# Nanobody loops on the edge of a DUF3224 β-sheet: a trial-by-trial walkthrough

The target is a DUF3224 domain-containing protein from Pseudomonas, a family named for its still-unknown function. The binder is a nanobody, a single antibody domain that reaches its target through three loops, CDR1 to CDR3. Everything here, the structures and the binding changes alike, is judged by a structure prediction model, and none of it has been tested at the bench.

Target sequence: MSITSQKPKNKSTVAIQYLKGEVHHEDFTAKVFSIELINGKWRMFGSKIDAGGTTYKIQLDIPETYKKGVYKLQDHPGIAITYSTTHLEDPLLKYVGQGLLDLIEVDADNRHVSGGLAGGITKEDGDGRVFTVDFLFSFG

Starting nanobody: QVQLVESGGGLVQPRGSLRLSCAASGFVVYFADVSWYRQAPGKEREMVSTISKMRGTTNYSDSVKGRFTISRDNAKNTVYLHMNSLKPEDTAVYYCNAEYFDENPWGQGTQVTVSS

Predicted complex (target, then binder):
């Protein structure tokens, strides 16, 4: 359930969640969002389902100790990005990523995390072909 | 903390060329919409060109279309305005502006003067 009441949650207004960008030169706009603190990491994902029943998900895991800053993911192994698809209950693909993360807001008290990521993903156990990925996100 | 610094302005002859730079610090320019504006004495500031975040879609005002080119160099975290076929009416202070989440920084401007 998205934020639907007029309860004050942060100092300004109710934050709008989004994850929007491109995967392999195709637009990705998430429709479902999740943010949880699991084992000291923010686990965040945005997902969508197409007309054919395929679910596409981008997941970002960031240790809660990271603050506003710019991070190259190869230097920060605790930060992870995954992209996965599932078609009609059949798991299809899982990709893991590297790139540049610009972490703009981390508000632990309000569980709000936002930023941008640009990089590449490769299929797990695949041939090493790199697909571009970039997106802006805001969770919480 | 987010900043834009323009450079590259100067005095140039008509039909000449200049390249303006808009160097960003404190944020990654790839994730920002960046625009060039200009303001001539006694006139309102007007949009010249834009480049969109990520995809980099470009747009130009009618007065500069075909003569100016906006581009982005992500390695240098810089946006350029390449100006060709300059005319006296292009004389202005040129400003860059970014839209980046809730931040909307402006540079302090760089003077371009086109004289005969």
């Amino acid at each position: 359930m998205s934020i639907t009441s007029q309860k004050p949650k942060n100092k300004s207004t109710v934050a709008i969640q989004y994850l929007k960008g491109e995967v392999h030169h195709e637009d990705f706009t998430a429709k479902v969002f999740s943010i949880e603190l699991i084992n000291g990491k923010w686990r965040m994902f945005g997902s969508k389902i197409d007309a054919g029943g395929t679910t596409y998900k981008i997941q970002l895991d960031i240790p809660e100790t990271y603050k506003k800053g710019v991070y190259k993911l190869q230097d920060h192994p605790g930060i992870a990005i995954t992209y996965s698809t599932t078609h009609l209950e059949d798991p299809l693909l899982k990709y893991v990523g590297q790139g540049l993360l610009d972490l703009i807001e981390v508000d632990a008290d309000n569980r709000h995390v936002s930023g941008g990521l640009a990089g590449g993903i490769t299929k797990e156990d695949g041939d090493g072909r790199v697909f571009t990925v970039d997106f802006l996100f805001s969770f919480g | 903390q987010v900043q834009l610094v323009e450079s590259g302005g100067g005095l140039v002859q008509p039909r000449g060329s200049l390249r303006l730079s808009c160097a960003a610090s404190g944020f990654v320019v790839y994730f920002a919409d960046v625009s060039w504006y200009r303001q001539a004495p006694g006139k309102e500031r007007e949009m010249v060109s834009t480049i969109s975040k990520m995809r980099g879609t470009t747009n130009y005002s009618d007065s500069v279309k075909g003569r100016f080119t906006i581009s982005r160099d992500n390695a240098k975290n810089t946006v350029y305005l390449h100006m060709n076929s300059l005319k006296p009416e292009d004389t202005a202070v040129y400003y860059c502006n970014a839209e980046y989440f809730d931040e909307n920084p402006w540079g302090q401007g760089t003077q371009v003067t086109v004289s005969s």

## How the starting design sits

Residues are counted straight along each chain, not by an antibody numbering scheme. Both chains have an Asp102, so I say whose is meant.

The nanobody lies across several target strands, and all three loops take part. In CDR1, Val28 rests against the target's Val70, Leu100 and Asp102, and its backbone hydrogen-bonds to that Asp102. Tyr30 hydrogen-bonds to the target's Asp134, while Phe31 spreads over Asp102, Gly116, Leu117, Ala118 and Leu136. In CDR2, Lys53 leans on Leu136, Met54 covers Asp134, Phe135 and Leu136, and Arg55 forms salt bridges with Glu22 and Asp27. In CDR3, Tyr100 hydrogen-bonds to the target's Asp102 and sits against Ile104, and Phe101 nestles among Ile104, Ser114, Gly115 and Leu136.

## The CDR1 stretch

Trial 1 is a single substitution, F27M, at the start of CDR1. Phe27 only grazes the target's Asp102. F27M, binding call: improved relative to the parent sequence, as a prediction. It is carried forward. Met27 has no lasting contact with the target, and Val28 loses both its contact with Leu100 and its backbone hydrogen bond to Asp102. The contacts don't explain this gain.

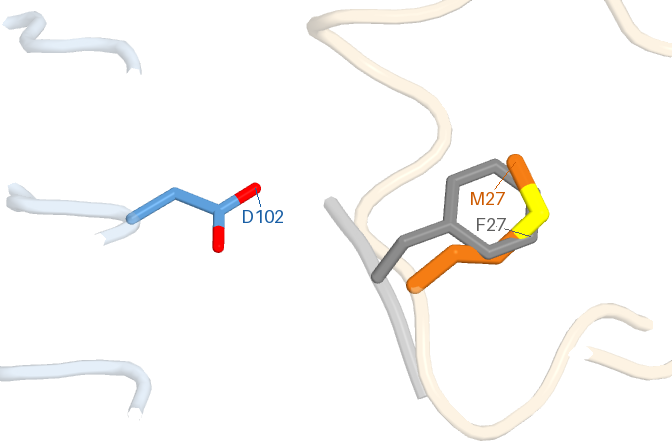
F27M in close-up, with the old side chain in gray, the new one in orange and the target's Asp102 in blue. The close-ups each come from a single predicted structure, whose polar contacts are dashed; some don't hold up in repeat predictions, and the text doesn't count them.

Trial 2 pairs V29I + Y30H. Val29 has no steady contact with the target. Tyr30 hydrogen-bonds to the target's Asp134 and also rests against Ala118. The V29I + Y30H variant's predicted binding to the target outperforms the parent sequence, so both substitutions stay. Ile29 still touches nothing, while His30 keeps the hydrogen bond to Asp134 and gives up Ala118. A smaller, more polar ring may suit an acidic neighbour, though the pair was never split.

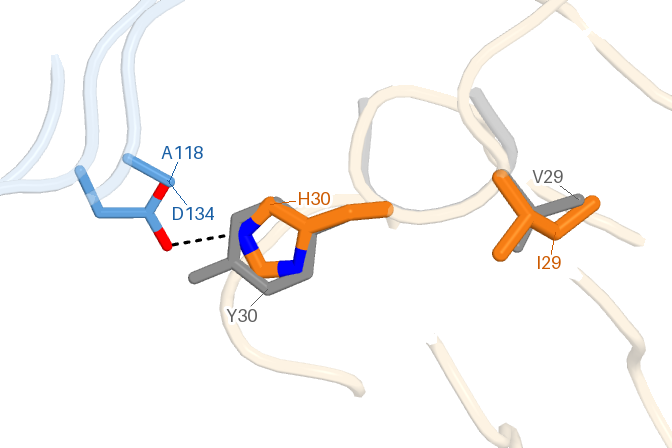
V29I and Y30H in close-up, with the target's Ala118 and Asp134.

Trial 3 brings four substitutions, V28I + H30Y + D33Q + S52K. Val28 sits on the target's Val70 and Asp102, and His30 hydrogen-bonds to Asp134. The binder's Asp33 and Ser52 have no steady contact. Here V28I + H30Y + D33Q + S52K lowers predicted binding by a wide margin, and the parent sequence stands. Ile28 moves off Val70 and onto Leu100, Leu101 and Asp102. Tyr30 still lies against Asp134 but without the hydrogen bond, and Met54 loses Asp134 and Phe135. Gln33 and Lys52 touch nothing. The lost polar and CDR2 contacts probably matter, but no single substitution can be blamed.

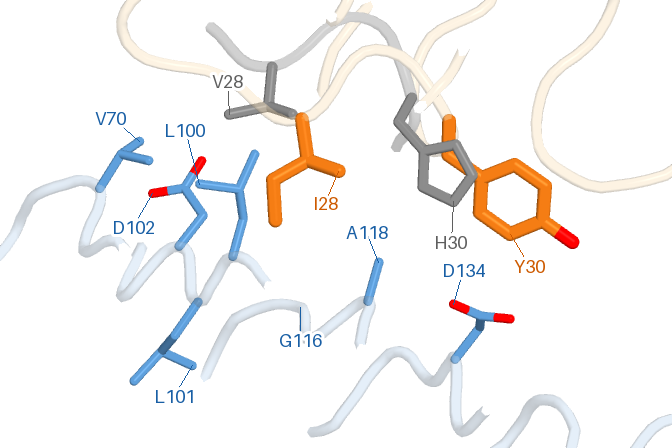
V28I and H30Y in close-up, with the target's Val70, Leu100, Leu101, Asp102, Gly116, Ala118 and Asp134.

Trial 4 is M27F + D33T + V34I + S52K. In the parent sequence, none of these four positions has a steady contact with the target. Here's my read on M27F + D33T + V34I + S52K: probably a loss in predicted affinity, a plain one rather than a collapse. None of the four is kept. Phe27 grazes the target's Asp102 again, and the other three new side chains touch nothing. Elsewhere contacts are actually gained: Val28's backbone hydrogen-bonds to Asp102, Phe31 reaches Ala118 and Lys53 reaches Leu136. So the contacts don't account for the drop.

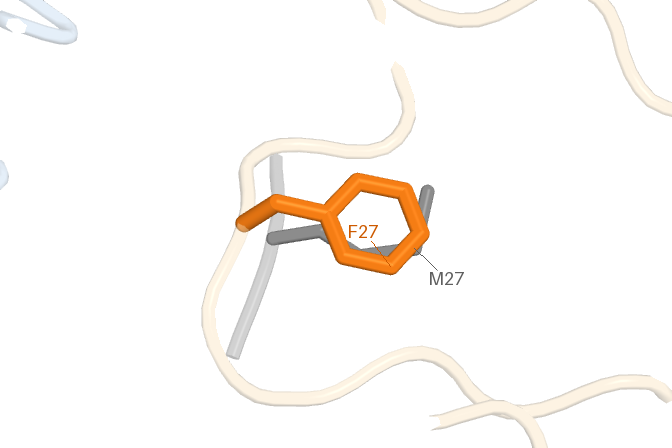
M27F in close-up, where no target residue is close enough to be drawn.

## Val28 and its partners in the other loops

Trial 5 combines V28A + Y100L, one substitution in CDR1 and one in CDR3. Val28 rests on the target's Val70 and Asp102. Tyr100 hydrogen-bonds to that same Asp102 and sits against Ile104. V28A + Y100L is worth a look, because it impairs predicted binding to the target severely. The parent sequence is unchanged. The model no longer settles on a placement worth trusting, so there are no new contacts to read. Leucine's side chain cannot hydrogen-bond as tyrosine's can, which may be part of the loss, but V28A came along with it.

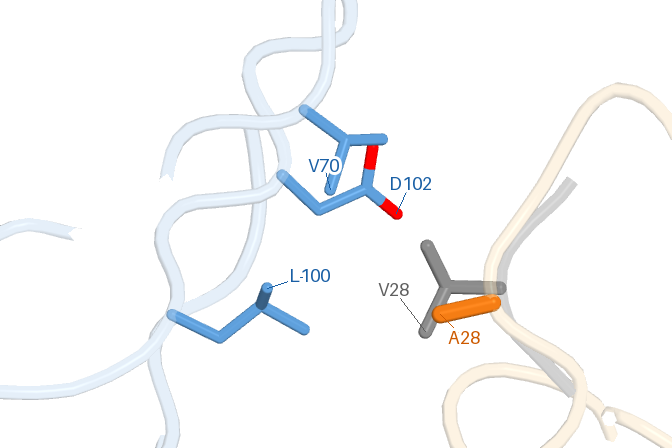
V28A laid onto the earlier design's pose, with the target's Val70, Leu100 and Asp102.

Trial 6 combines V28W + M54Y. Val28 has the contacts just described, and Met54 covers the target's Asp134, Phe135 and Leu136. V28W + M54Y, binding call: far weaker than the parent sequence, as predicted. Neither is kept. Again the model gives no reliable placement for the new side chains. Both substitutions add a large aromatic ring where a slimmer side chain sat, so crowding is a fair guess, without showing which ring is at fault.

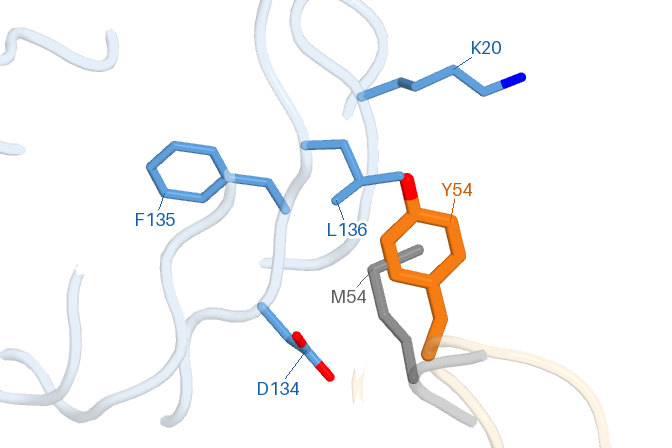
M54Y laid onto the earlier design's pose, with the target's Lys20, Asp134, Phe135 and Leu136.

## CDR2 and the tip of CDR3

Trial 7 is S52K + K53S + M54L + D102N. Ser52 touches nothing, Lys53 just brushes the target's Leu136, and Met54 covers Asp134, Phe135 and Leu136. The binder's Asp102, in CDR3, has no steady contact. The S52K + K53S + M54L + D102N variant is predicted to outperform the parent sequence, and all four substitutions are carried forward. Leu54 keeps all three of Met54's contacts, Ser53 still brushes Leu136, and Lys52 touches nothing. Asn102 now skims the target's Glu105, and Phe31 gains Ala118. Swapping an acid for a neutral polar side chain near Glu105 could ease charge repulsion, but the four were not tested apart.

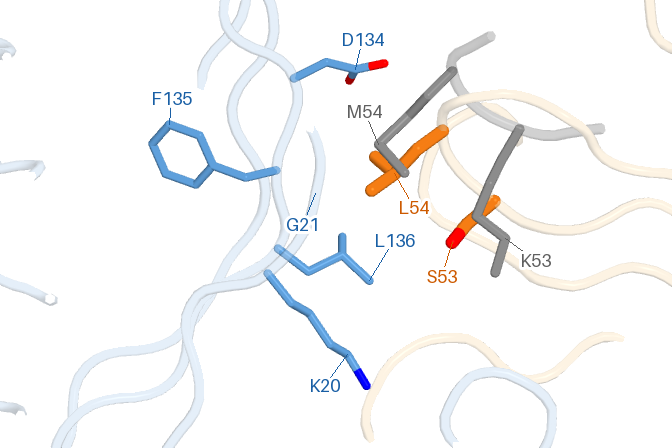
K53S and M54L in close-up, with the target's Lys20, Gly21, Asp134, Phe135 and Leu136.

Trial 8 is D33Y + N102V. The binder's Asp33 has no steady contact, and Asn102 only skims the target's Glu105. Here D33Y + N102V lowers predicted binding sharply, and neither is kept. The new side chains have no dependable placement. With so little contact at either position beforehand, the contacts don't explain the size of the fall.

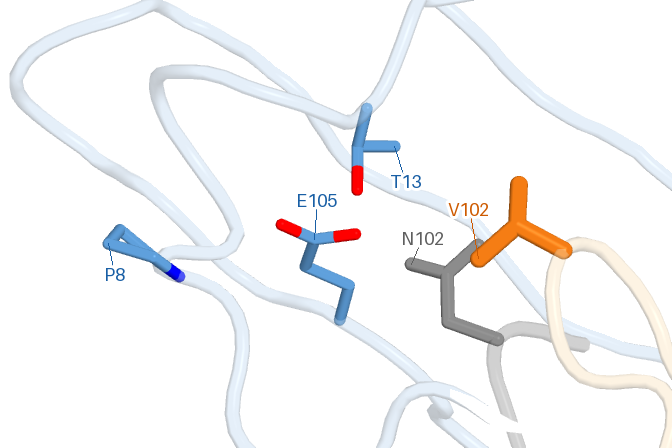
N102V in close-up, with the target's Pro8, Thr13 and Glu105.

Trial 9 is F31S + D33I + S53Y + N102D. Phe31 covers the target's Asp102, Gly116, Leu117, Ala118 and Leu136. The binder's Asp33 touches nothing, Ser53 brushes Leu136 and Asn102 skims Glu105. Here's my read on F31S + D33I + S53Y + N102D: probably a large loss in predicted affinity, so the parent sequence stays. The whole pose is different. Ser31 has only a hydrogen bond to the target's Asp102. Tyr53 makes new contacts with Lys20, Gly21, Asp134 and Leu136, and its side chain hydrogen-bonds to Lys20's backbone. Ile33 grazes Lys20, and the binder's new Asp102 grazes Ile16. Serine is too small and polar to replace Phe31's greasy surface, and the new tyrosine apparently doesn't make up for it.

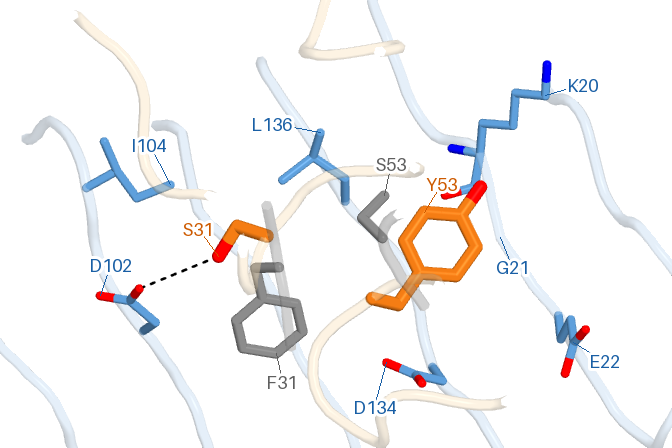
F31S and S53Y in close-up, with the target's Lys20, Gly21, Glu22, Asp102, Ile104, Asp134 and Leu136.

## The CDR2 turn

Trial 10 is K52P alone. Lys52 has no steady contact with the target. K52P is worth a look, because it impairs predicted binding to the target, and by a lot. It is dropped. Pro52 touches nothing either, but the pose shifts and Val28 loses Val70. Proline's ring restricts the backbone, so the likely harm is to the loop's shape rather than to a contact.

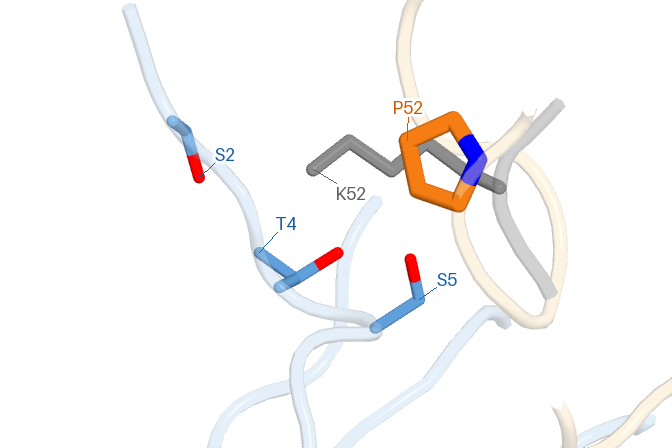
K52P in close-up, with the target's Ser2, Thr4 and Ser5.

Trial 11 is L54V alone. Leu54 covers the target's Asp134, Phe135 and Leu136. L54V, binding call: weakened relative to the parent sequence, as a prediction. Leu54 stays. Val54 still meets Asp134 and Leu136 but no longer Phe135. The shorter side chain probably covers too little of the greasy surface.

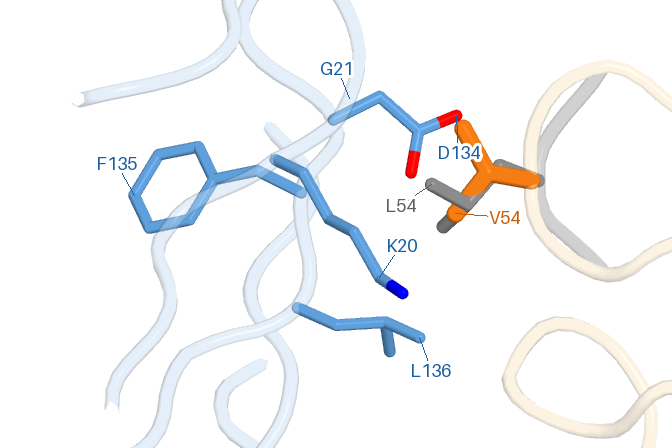
L54V in close-up, with the target's Lys20, Gly21, Asp134, Phe135 and Leu136.

## Phe101 in CDR3

Trial 12 is F101Q alone. Phe101 sits against the target's Ile104, Gly115 and Leu136. The F101Q variant's predicted binding underperforms the parent sequence, and Phe101 stays. Gln101 is far from idle. It keeps Ile104, and its side chain hydrogen-bonds to Tyr18 and to the backbones of Gly115 and Phe137. Nearby, Asn102 hydrogen-bonds to Glu105, and the binder's Glu103 forms a salt bridge with Lys68. More polar contacts, yet weaker predicted binding: the lost aromatic surface probably counts for more here.

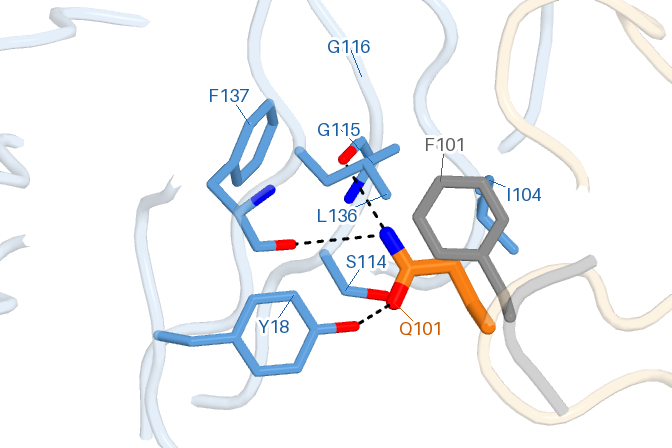
F101Q in close-up, with the target's Tyr18, Ile104, Ser114, Gly115, Gly116, Leu136 and Phe137.

## Arg55 and the wider contact surface

Trial 13 is S53G + R55S + Y100A + N102D. Ser53 brushes the target's Leu136, and Arg55 forms salt bridges with Glu22 and Asp27. Tyr100 hydrogen-bonds to the target's Asp102 and meets Ile104, while Asn102 skims Glu105. Here S53G + R55S + Y100A + N102D lowers predicted binding drastically, and none is kept. No trustworthy placement emerges. Serine carries no charge to pair with Glu22 and Asp27, a likely contributor among four changes.

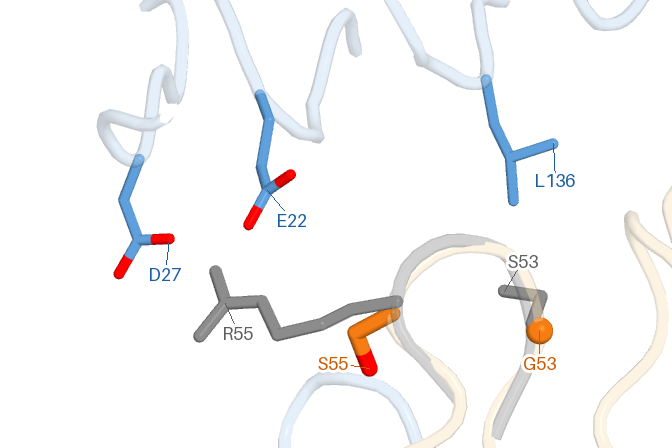
S53G and R55S laid onto the earlier design's pose, with the target's Glu22, Asp27 and Leu136.

Trial 14 is L54F + R55K. Leu54 covers the target's Asp134, Phe135 and Leu136, and Arg55 holds its salt bridges with Glu22 and Asp27. Here's my read on L54F + R55K: probably a heavy loss in predicted affinity. The parent sequence stays. The model is unsure where either side chain goes. Lysine keeps the positive charge, so the bulkier Phe54 may be the problem, but the pair can't be untangled.

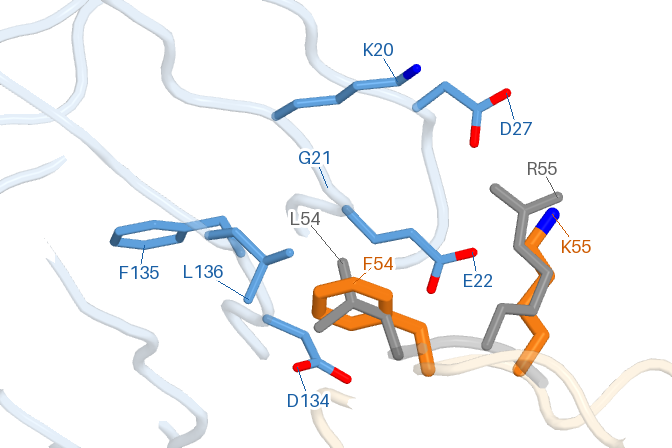
L54F and R55K in close-up, with the target's Lys20, Gly21, Glu22, Asp27, Asp134, Phe135 and Leu136.

Trial 15 is V28R + H30K + R55H + F101L. Val28 rests on the target's Val70, Leu100 and Asp102, and His30 hydrogen-bonds to Asp134. Arg55 pairs with Glu22 and Asp27, and Phe101 sits against Ile104, Gly115 and Leu136. V28R + H30K + R55H + F101L is worth a look, because it impairs predicted binding to the target badly. None is kept, and the new placement can't be trusted. Four contact positions change at once; a large charged side chain beside Val70 and Leu100 is one plausible cause.

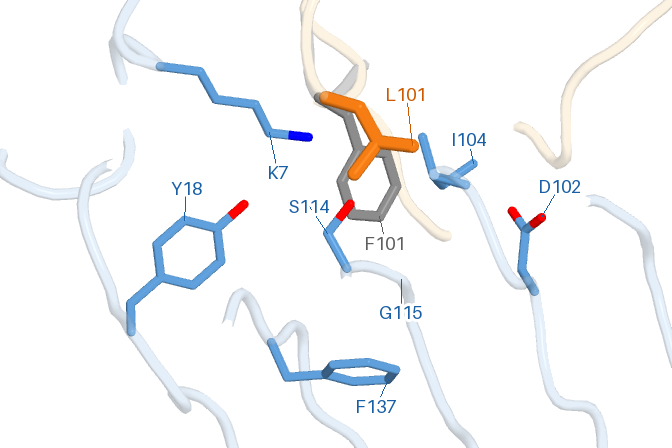
F101L laid onto the earlier design's pose, with the target's Lys7, Tyr18, Asp102, Ile104, Ser114, Gly115 and Phe137.

## The design that comes out on top

The overall best is the parent sequence left by trial 7. It carries F27M + V29I + Y30H + S52K + K53S + M54L + D102N and is predicted to bind far better than the starting design.

Final nanobody: QVQLVESGGGLVQPRGSLRLSCAASGMVIHFADVSWYRQAPGKEREMVSTIKSLRGTTNYSDSVKGRFTISRDNAKNTVYLHMNSLKPEDTAVYYCNAEYFNENPWGQGTQVTVSS

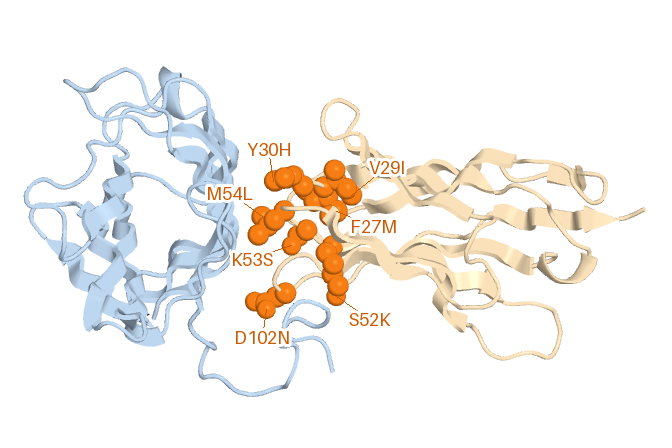
The whole final complex, with the target in pale blue, the binder in pale orange and the side chains that differ from the start as orange spheres.

## What this target wants from a binder

The predictions favor a greasy core ringed by a few well-placed polar contacts. Phe101 is the firmest lesson, since glutamine alone weakens predicted binding despite its new hydrogen bonds. Position 54 wants a mid-sized aliphatic side chain: valine alone does worse than leucine, and the sets with tyrosine or phenylalanine do far worse. Phe31 looks valuable for its broad aromatic surface, though it was only changed alongside others.

Val28 seems best left alone, as every set replacing it with isoleucine, alanine, tryptophan or arginine fails, but never as a single change. The same caution covers Arg55, facing Glu22 and Asp27, and Tyr100, facing the target's Asp102. At position 30, histidine opposite Asp134 is favored over tyrosine or lysine, again only in combination. At position 102, asparagine near Glu105 looks better than aspartate or valine, with the same doubt.

Residues without contacts matter too. F27M helps by itself, and K52P hurts badly by itself, so avoid proline there. Lys52 appears in both stronger and weaker sets, so its own value is open. Above all, the predictions advise against trading greasy surface for extra hydrogen bonds, or changing several contact residues at once.